The binder covers a mostly hydrophobic surface on an archaeal DUF1805 domain-containing protein, where a short helix with two exposed charges lies beside loops and a strand. The binder is an antibody Fv, and each chain is numbered sequentially, not by an antibody scheme.

Target: MIICLRGILACGYFNLEVAERFGVTAAIVRGVSSFDEMLEAKVVNVTSKARELGVTEGCSGRDAVLRFS

Starting design: VH: QVQLQESGGDLVKPGGSLRLSCAASGFTFSSADMNWVRQAPGKGLEWLSSIKNDGSTTNYADSVKGRFTISRDNAKNSLYLQMNSLRAEDTAVYYCARYLEEEEGGYEFGYWGQGTLVTVSS VL: QSALTQPPSASGSPGQSVTISCTGTSSDIEFPLGVSWYQQHPGKAPKLMIYEVTKRPSGVPDRFSGSKSGNTASLTVSGLQAEDEADYFCSSINLFGNHVFGGGTKLTVL

Folding the sequences together gives this model.
């Protein structure tokens, strides 16, 4: 996972329900594990806090990291 | 009032199998995620497994992954733990546990049974 | 061993305050998201004393209080009474949905 100033770009085993419950800013990519793969992958889920920063499903992991920085 | 009652603890040999049950009452069982937590004699608490209210998602601690299977029967208000390939280090009191209601908390063990003892010994 | 580190023991005299610490040993994403504290008397099931770092369930007296700073959560028991002698465990859930417990602290009331 990639931890930024204002949020997290995460993969695979991240628990979105727990993240949402605790108000975590997070965006999820799937089917990838390396840093470079995560940045190029499509975001498939976001927490409410991530959506407040303008991160939505369908954006790239790179776009999410830029908004979380 | 929420009640949880574990059963099925026994003395078993290493390599053996055992199935634990937890009977639930006093709440809508089919609306609650459920957990198993154990405690070796004189030791601390160890979370083992969780299962979503509808059974759709399960999680396991690394120490039991591949050997233990959590399941539930919502029609019978019952939670189960199938334990295979038992080892001496699995000797513990086993608790079933439920979280607090969503509006009070989310992932804190608010309700516990009294536990059932499993002893794994040659 | 445990992802959460607690001192193995703590003590105080009746009426005093004691603070028990719980320090995360994992990445910033694991601890402390929502720290809880459990009291356990010998032979009994654990009892939830504090949830979400600072909150008390109904029926828990306000002399039990929780706080956190950085990666360290604390349980403070003020006005110590004999019945407070027990084991105390901290716990958290990580962002993977797995629960972790501290190793426990035996509180002795002198």
């Amino acid at each position: 996972m990639i931890i930024c100033l204002r949020g997290i770009l995460a993969c695979g085993y991240f628990n979105l329900e727990v993240a949402e419950r605790f108000g975590v800013t997070a965006a999820i990519v799937r089917g990838v594990s390396s840093f470079d793969e995560m940045l190029e992958a499509k975001v498939v889920n976001v927490t409410s806090k991530a959506r407040e920063l303008g991160v939505t499903e369908g954006c790239s992991g790179r776009d999410a990291v830029l908004r979380f920085s | 009032q929420v009640q949880l009652q574990e059963s099925g603890g026994d003395l078993v040999k290493p390599g053996g199998s055992l199935r634990l049950s937890c009977a639930a009452s006093g709440f809508t069982f089919s609306s609650a995620d459920m957990n198993w937590v154990r405690q070796a004699p004189g030791k601390g608490l160890e979370w083992l497994s969780s299962i979503k209210n509808d059974g759709s998602t399960t999680n396991y601690a690394d120490s039991v992954k591949g050997r233990f299977t959590i399941s539930r029967d919502n029609a019978k208000n019952s939670l189960y733990l199938q334990m295979n390939s038992l080892r001496a280090e699995d000797t513990a009191v086993y608790y079933c546990a439920r979280y607090l209601e969503e509006e009070e908390g989310g992932y804190e063990f608010g309700y516990w049974g009294q536990g059932t003892l499993v002893t794994v010994s040659s | 061993q445990s992802a959460l580190t607690q001192p193995p023991s703590a003590s105080g005299s009746p009426g005093q305050s004691v603070t028990i610490s719980c320090t995360g040993t994992s990445s910033d994403i694991e601890f402390p998201l929502g720290v809880s504290w459990y009291q356990q008397h010998p032979g009994k099931a654990p009892k939830l004393m504090i949830y979400e770092v600072t909150k008390r369930p109904s029926g828990v007296p306000d002399r039990f209080s929780g706080s956190k700073s950085g990666n360290t959560a604390s349980l403070t028991v003020s006005g110590l009474q004999a019945e407070d002698e027990a084991d105390y465990f901290c716990s958290s859930i990580n962002l993977f949905g797995n629960h972790v417990f501290g190793g426990g602290t035996k509180l002795t009331v002198l």

On the target's helix, Val18 and Phe22 present a nonpolar face, flanked by Glu17 and Arg21. Nearby, Met1, Ile3, Ile8, Tyr13 and Phe14 lie under the light-chain loops. Every structure and binding change here is computed by a model, not measured. Each candidate is compared with the parent, the best design so far.

## Candidate 1: heavy-chain Y107Q

Tyr107, in CDR-H3, rests against the target's Val18, Arg21 and Phe22. With glutamine there, predicted affinity is far lower, and the model cannot place the binder reliably. A flexible amide is probably a poor substitute for a broad ring on this helix face.

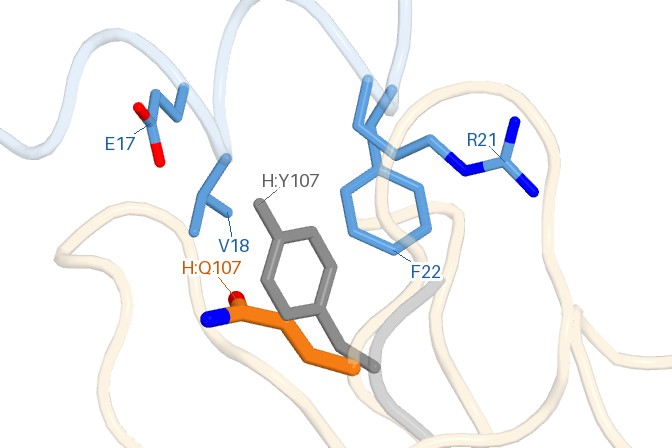
Heavy-chain Y107Q, laid onto the parent's pose, near Glu17, Val18, Arg21 and Phe22, with the old side chain gray, the new one orange and target residues blue. Throughout, dashed lines are the polar contacts of just the one model drawn; the text follows the consensus of the predictions, so the two can differ.

## Candidate 2: light-chain I29M + N94L + L95M

Ile29 meets the target's Met1, Ile3 and Ile8, while Asn94 only grazes Val18. Leu95 lies against Phe14 and Ala19 and forms a backbone-to-backbone hydrogen bond with Asn15.

The candidate underperforms badly in silico and has no dependable pose. All the new side chains are hydrophobic, so shape may matter, but no single swap can be blamed.

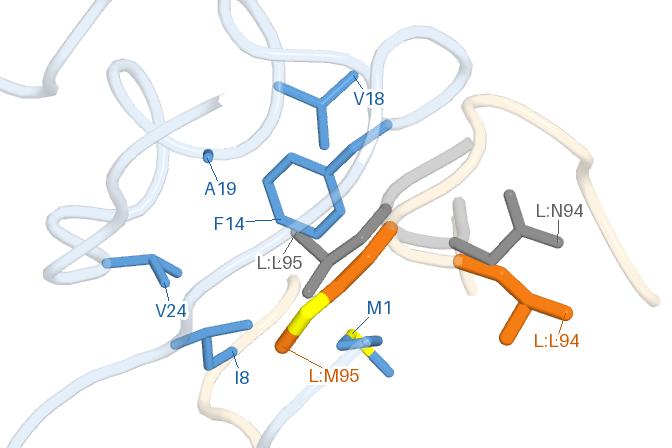
Light-chain L95M and N94L with the target's Met1, Ile8, Phe14, Val18, Ala19 and Val24.

## Candidate 3: light-chain F96S

Phe96, in CDR-L3, nestles against the target's Met1, Tyr13 and Phe14. Predicted affinity falls sharply, and the docking becomes uncertain. Serine is likely too small and polar to cover these large side chains.

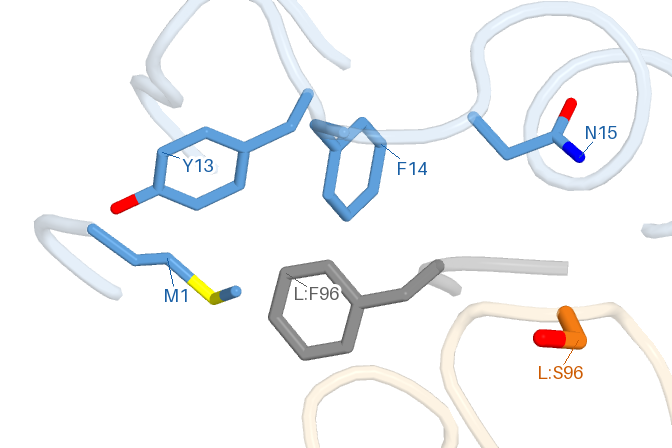
Light-chain F96S beside the target's Met1, Tyr13, Phe14 and Asn15.

## Candidate 4: light-chain G97E

Gly97 brushes the target's Asn15 and Val18. The glutamate version scores far below the parent in silico, without a trustworthy structure. There may be little room for a side chain here, or the loop may need glycine's backbone freedom.

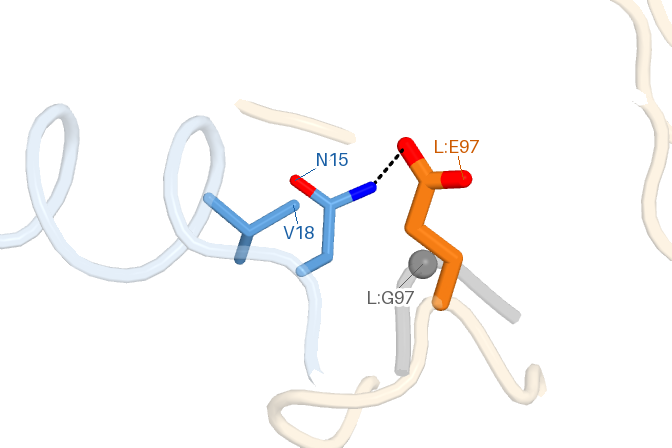
Light-chain G97E near the target's Asn15 and Val18.

## Candidate 5: light-chain N94T

Asn94 makes only glancing contact with the target's Val18. This candidate outperforms the parent in silico and takes its place. Thr94 touches Val18 just as lightly, so its contacts do not explain the gain. Its branched side chain might help steady CDR-L3.

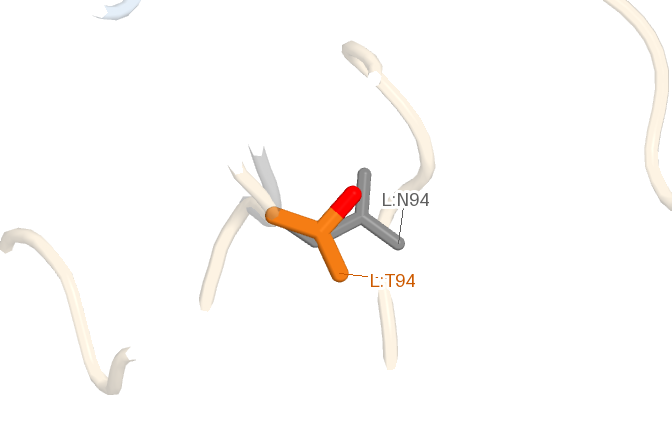
Light-chain N94T, with no target residue close enough to be drawn.

## Candidate 6: heavy-chain Y107N

Tyr107 spans the target's Val18, Arg21 and Phe22. Asparagine gives much lower predicted affinity and no settled binding mode. Like glutamine, it presumably leaves too much of the nonpolar helix face uncovered.

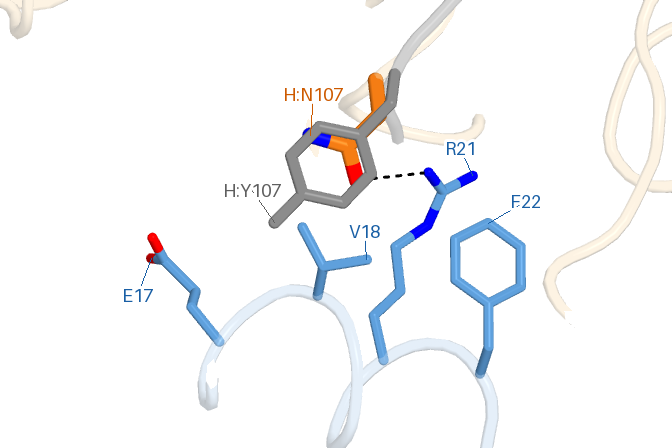
Heavy-chain Y107N with the target's Glu17, Val18, Arg21 and Phe22.

## Candidate 7: light-chain F31Y + I93Q + T94I

Phe31 has no lasting contact with the target, Ile93 presses against Val18 and Phe22, and Thr94 skims Val18.

In silico, the candidate underperforms by a wide margin, and its placement is unreliable. Putting polar glutamine against the hydrophobic helix face is a plausible cause, though the other swaps may contribute.

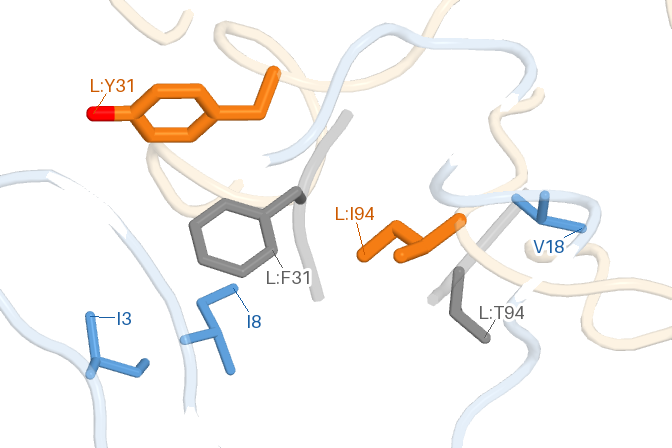
Light-chain F31Y and T94I, laid onto the parent's pose, near the target's Ile3, Ile8 and Val18.

## Candidate 8: heavy-chain Y107I + light-chain L33N + T94D

Tyr107 covers the target's Val18, Arg21 and Phe22. Leu33 also leans on Phe22, and Thr94 sits at the edge of Val18.

Predicted affinity is far lower, with no clear pose. Together the swaps remove a ring and bring polarity and charge near the nonpolar patch, any of which could be costly.

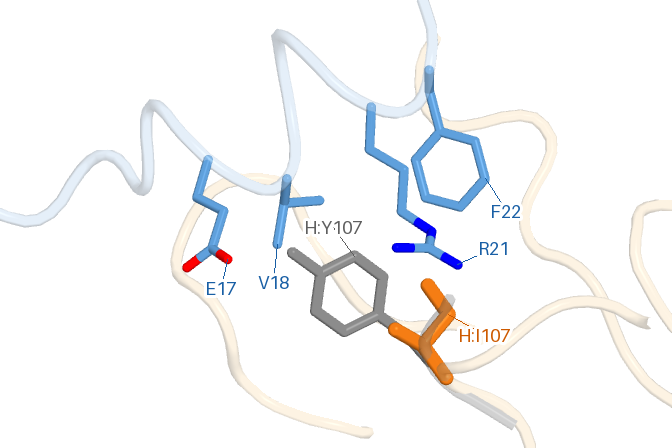
Heavy-chain Y107I beside the target's Glu17, Val18, Arg21 and Phe22.

## Candidate 9: heavy-chain K52H + light-chain D28L + G34I

Lys52, in CDR-H2, forms a salt bridge with the target's Glu17. Asp28 makes no steady contact, and Gly34 just reaches Phe22.

The candidate underperforms in silico. His52, shorter and mostly neutral, only grazes Glu17, and Leu28 remains unengaged. Ile34 now meets Phe22, but light-chain Leu33 loses it. A salt bridge seems to have been given up for a mere exchange of hydrophobic partners.

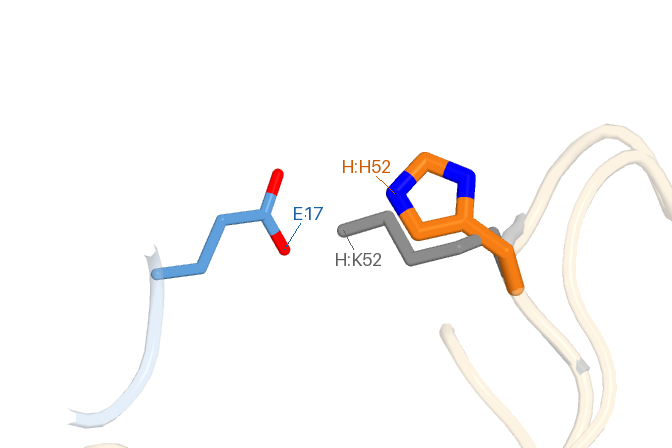
Heavy-chain K52H with the target's Glu17.

## Candidate 10: light-chain L95F

In the current parent, Leu95 fits against the target's Phe14, Ala19 and Val24, and its backbone bonds to Asn15. Phenylalanine lowers predicted affinity steeply.

The ring keeps Phe14, Val24 and the hydrogen bond and reaches Met1 and Ile8, but loses Ala19. Elsewhere in the light chain, Phe96 loses Met1 and Leu33 gains Val18. The bulkier residue probably sits differently and disturbs its neighbors, so added contacts need not mean a better fit.

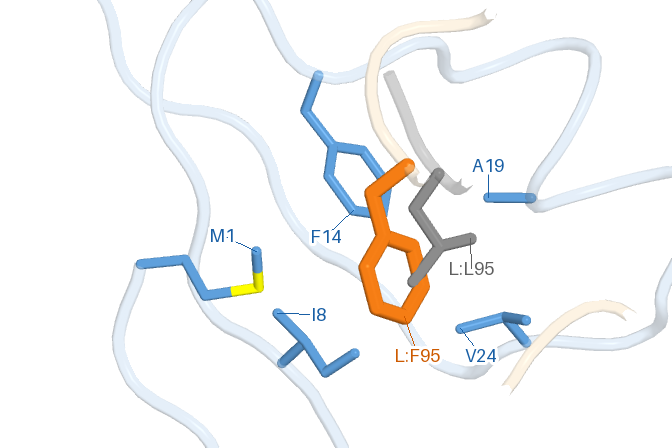
Light-chain L95F among the target's Met1, Ile8, Phe14, Ala19 and Val24.

## Candidate 11: heavy-chain E104D + G105P + light-chain D28R

Neither Glu104 nor Asp28 touches the target consistently, while the backbone of Gly105 hydrogen-bonds to Arg21. Predicted affinity is higher, and all three swaps pass into the new parent.

Asp104 forms a salt bridge with Arg21, Pro105 keeps the backbone bond, and Arg28 makes no steady contact. The shorter acid may position its charge better, and proline may stiffen CDR-H3, but their contributions cannot be separated from each other or from D28R.

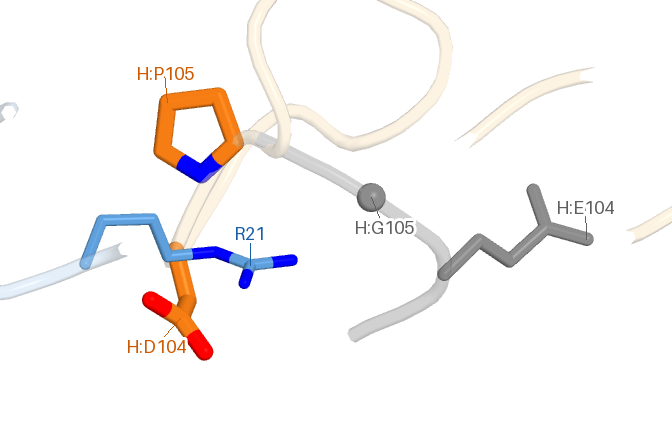
Heavy-chain G105P and E104D by the target's Arg21, with the old binder laid onto the new pose.

## Candidate 12: light-chain I29V + F96Y + G97Y

Ile29 now rests on the target's Met1 and Ile3, Phe96 on Met1, Tyr13 and Phe14, and Gly97 lightly on Asn15 and Val18. The parent far outperforms this candidate in silico.

Val29 only skims Ile3 and Ile8. Tyr96 keeps Met1 and Tyr13 but loses Phe14, while Tyr97 lies against Tyr13, Phe14 and Asn15. Heavy-chain Lys52 also loses its salt bridge to Glu17, suggesting that the combined swaps shift the binder.

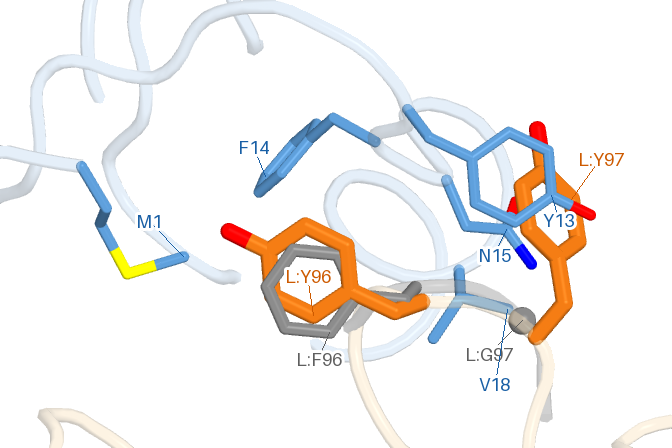
Light-chain F96Y and G97Y with the target's Met1, Tyr13, Phe14, Asn15 and Val18.

## Candidate 13: heavy-chain E101G + light-chain F31S + E52I

Glu101 and Phe31 have no persistent target contacts, whereas Glu52, in CDR-L2, forms a salt bridge with Arg21.

Predicted affinity drops greatly, and no convincing pose emerges. Removing that bridge could matter, as could loosening CDR-H3 with glycine; this candidate alone cannot tell them apart.

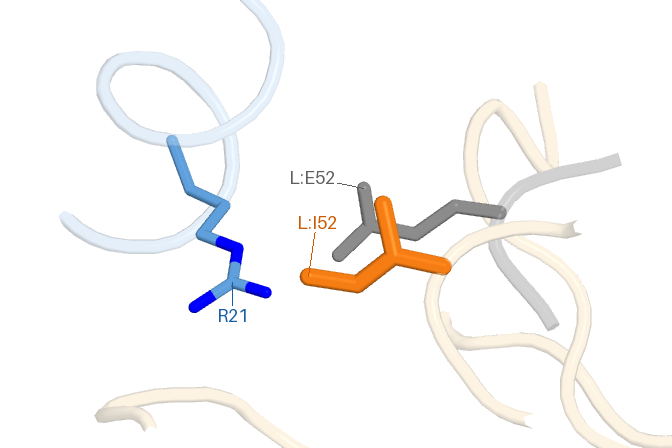
Light-chain E52I near the target's Arg21.

## Candidate 14: light-chain F31S + P32L + E52I

Phe31 and Pro32 lack steady contact with the target, and Glu52 pairs with Arg21. This combination outperforms the parent in silico and is carried forward.

Ser31 and Leu32 stay off the target, and Ile52 merely brushes Arg21, so the contacts do not account for the gain. The Glu52 bridge appears dispensable here, perhaps because heavy-chain Asp104 also pairs with Arg21. Since candidate 13 shares F31S and E52I, the difference lies in a cost of E101G, a benefit of P32L, or both.

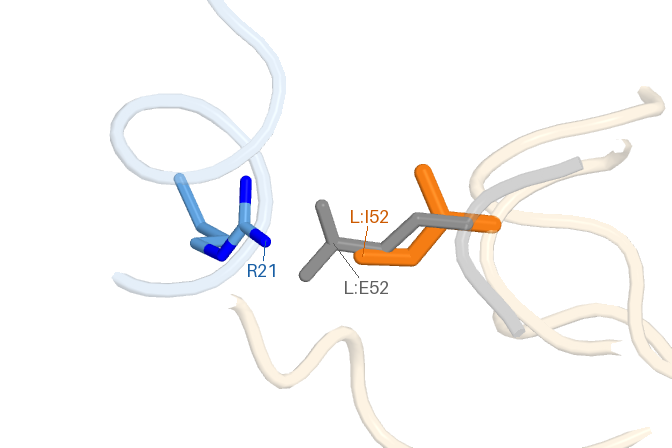
Light-chain E52I beside the target's Arg21.

## Candidate 15: heavy-chain Y107N

In this parent too, Tyr107 lies across the target's Val18, Arg21 and Phe22. Predicted affinity is lower, though the drop is milder than in candidate 6.

Asn107 touches and hydrogen-bonds to Arg21 but gives up Val18 and Phe22. Arg21 exchanges its salt bridge with heavy-chain Asp104 for one with Glu108, and gains contact with light-chain Ile52. These new interactions apparently cannot replace the ring's hydrophobic coverage.

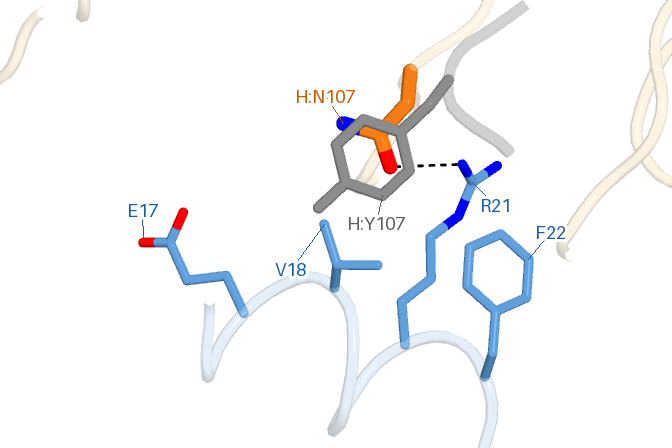
Heavy-chain Y107N with the target's Glu17, Val18, Arg21 and Phe22.

## Candidate 16: heavy-chain P105N + Y107F + light-chain G34L

Pro105 bonds through its backbone to the target's Arg21, Tyr107 covers Val18, Arg21 and Phe22, and Gly34 grazes Phe22. The candidate underperforms heavily in silico.

Asn105 loses the hydrogen bond. Phe107 meets Glu17, Val18 and Arg21 but not Phe22, which Leu34 now contacts. The Asp104 salt bridge disappears, light-chain Leu95 loses Val24, and heavy-chain Asp33 comes close to the like-charged Glu17. The binder seems to have shifted, and phenylalanine alone cannot be judged from this.

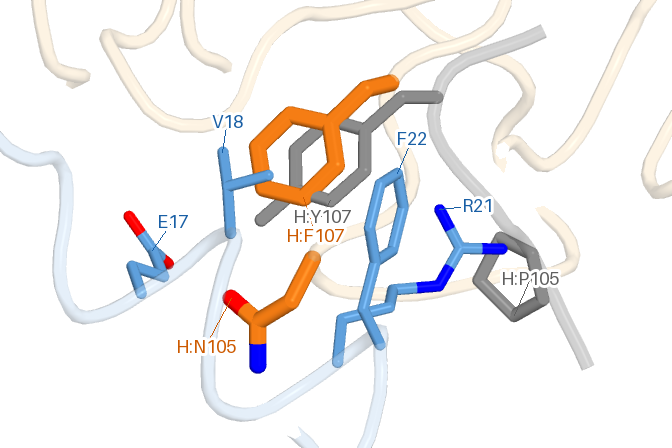
Heavy-chain Y107F and P105N near the target's Glu17, Val18, Arg21 and Phe22.

## Candidate 17: light-chain L95M

Leu95 sits against the target's Phe14, Ala19 and Val24, with its backbone bonded to Asn15. Methionine yields lower predicted affinity.

Met95 keeps Phe14, Val24 and the hydrogen bond, but trades Ala19 for Ile8. Phenylalanine also lost Ala19, which suggests that leucine's compact, forked shape suits this hollow better than a longer reach.

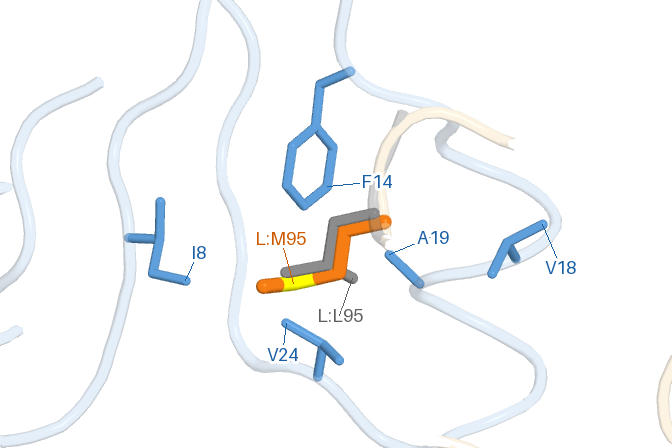
Light-chain L95M among the target's Ile8, Phe14, Val18, Ala19 and Val24.

## Candidate 18: light-chain R28H

Arg28 makes slight contact with the target's Ile3 in this parent. The histidine candidate underperforms in silico.

His28 settles against Ile3, and heavy-chain Pro105 adds contact with Arg21, but the Asp104 salt bridge and the contact of light-chain Leu95 with Val24 are lost. A closer fit at the rim may pull the binder away from more valuable interactions.

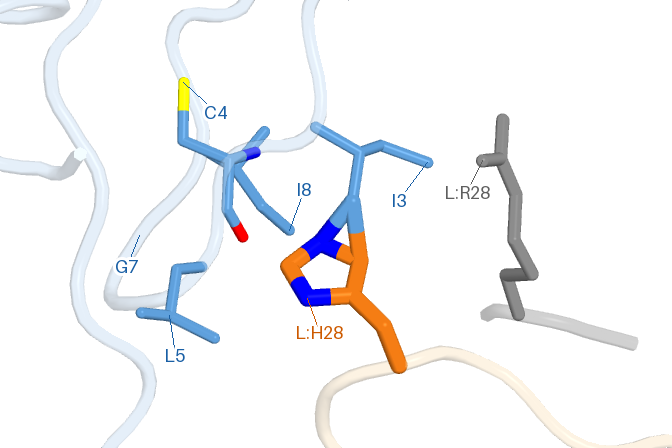
Light-chain R28H with the target's Ile3, Cys4, Leu5, Gly7 and Ile8, the old binder laid onto the new pose.

## What the target wants

The best design is candidate 14, carrying heavy-chain E104D + G105P and light-chain D28R + F31S + P32L + E52I + N94T. Its predicted affinity is far higher than the starting design's, and its interface is modelled with confidence.

Final design: VH: QVQLQESGGDLVKPGGSLRLSCAASGFTFSSADMNWVRQAPGKGLEWLSSIKNDGSTTNYADSVKGRFTISRDNAKNSLYLQMNSLRAEDTAVYYCARYLEEEDPGYEFGYWGQGTLVTVSS VL: QSALTQPPSASGSPGQSVTISCTGTSSRIESLLGVSWYQQHPGKAPKLMIYIVTKRPSGVPDRFSGSKSGNTASLTVSGLQAEDEADYFCSSITLFGNHVFGGGTKLTVL

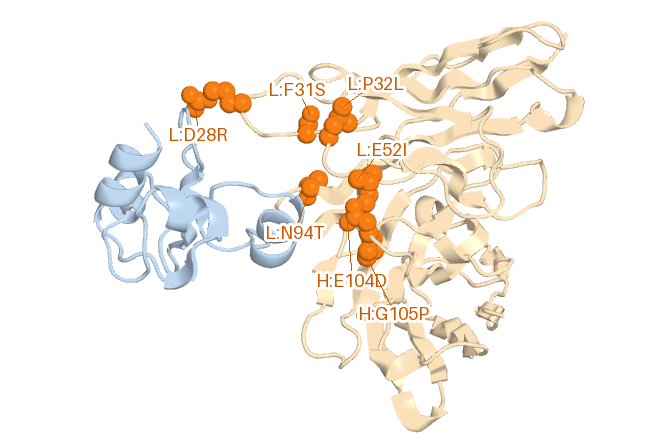
The final complex, with the target pale blue, the binder pale orange and side chains that differ from the start as orange spheres.

The predictions favor keeping the hydrophobic core. Heavy-chain Tyr107, with light-chain Leu33 and Ile93, covers the helix face formed by the target's Val18 and Phe22. Light-chain position 95 prefers leucine, which fits Phe14, Ala19 and Val24 while its backbone bonds to Asn15. Light-chain Phe96 supplies a ring for Met1, Tyr13 and Phe14, and Ile29 covers Ile3. Beside them, threonine is favored over asparagine at 94, and glycine is best retained at 97.

Around that core, the favored design matches the helix's charges, with heavy-chain Lys52 facing Glu17 and heavy-chain Asp104 and the Pro105 backbone holding Arg21. These preferences are less certain, since they come from combined swaps.

The predictions argue against polar replacements for the key rings, longer or bulkier residues at light-chain 95, and new contacts that displace existing ones. Every gain comes from changing residues around the hydrophobic core while leaving its main side chains in place.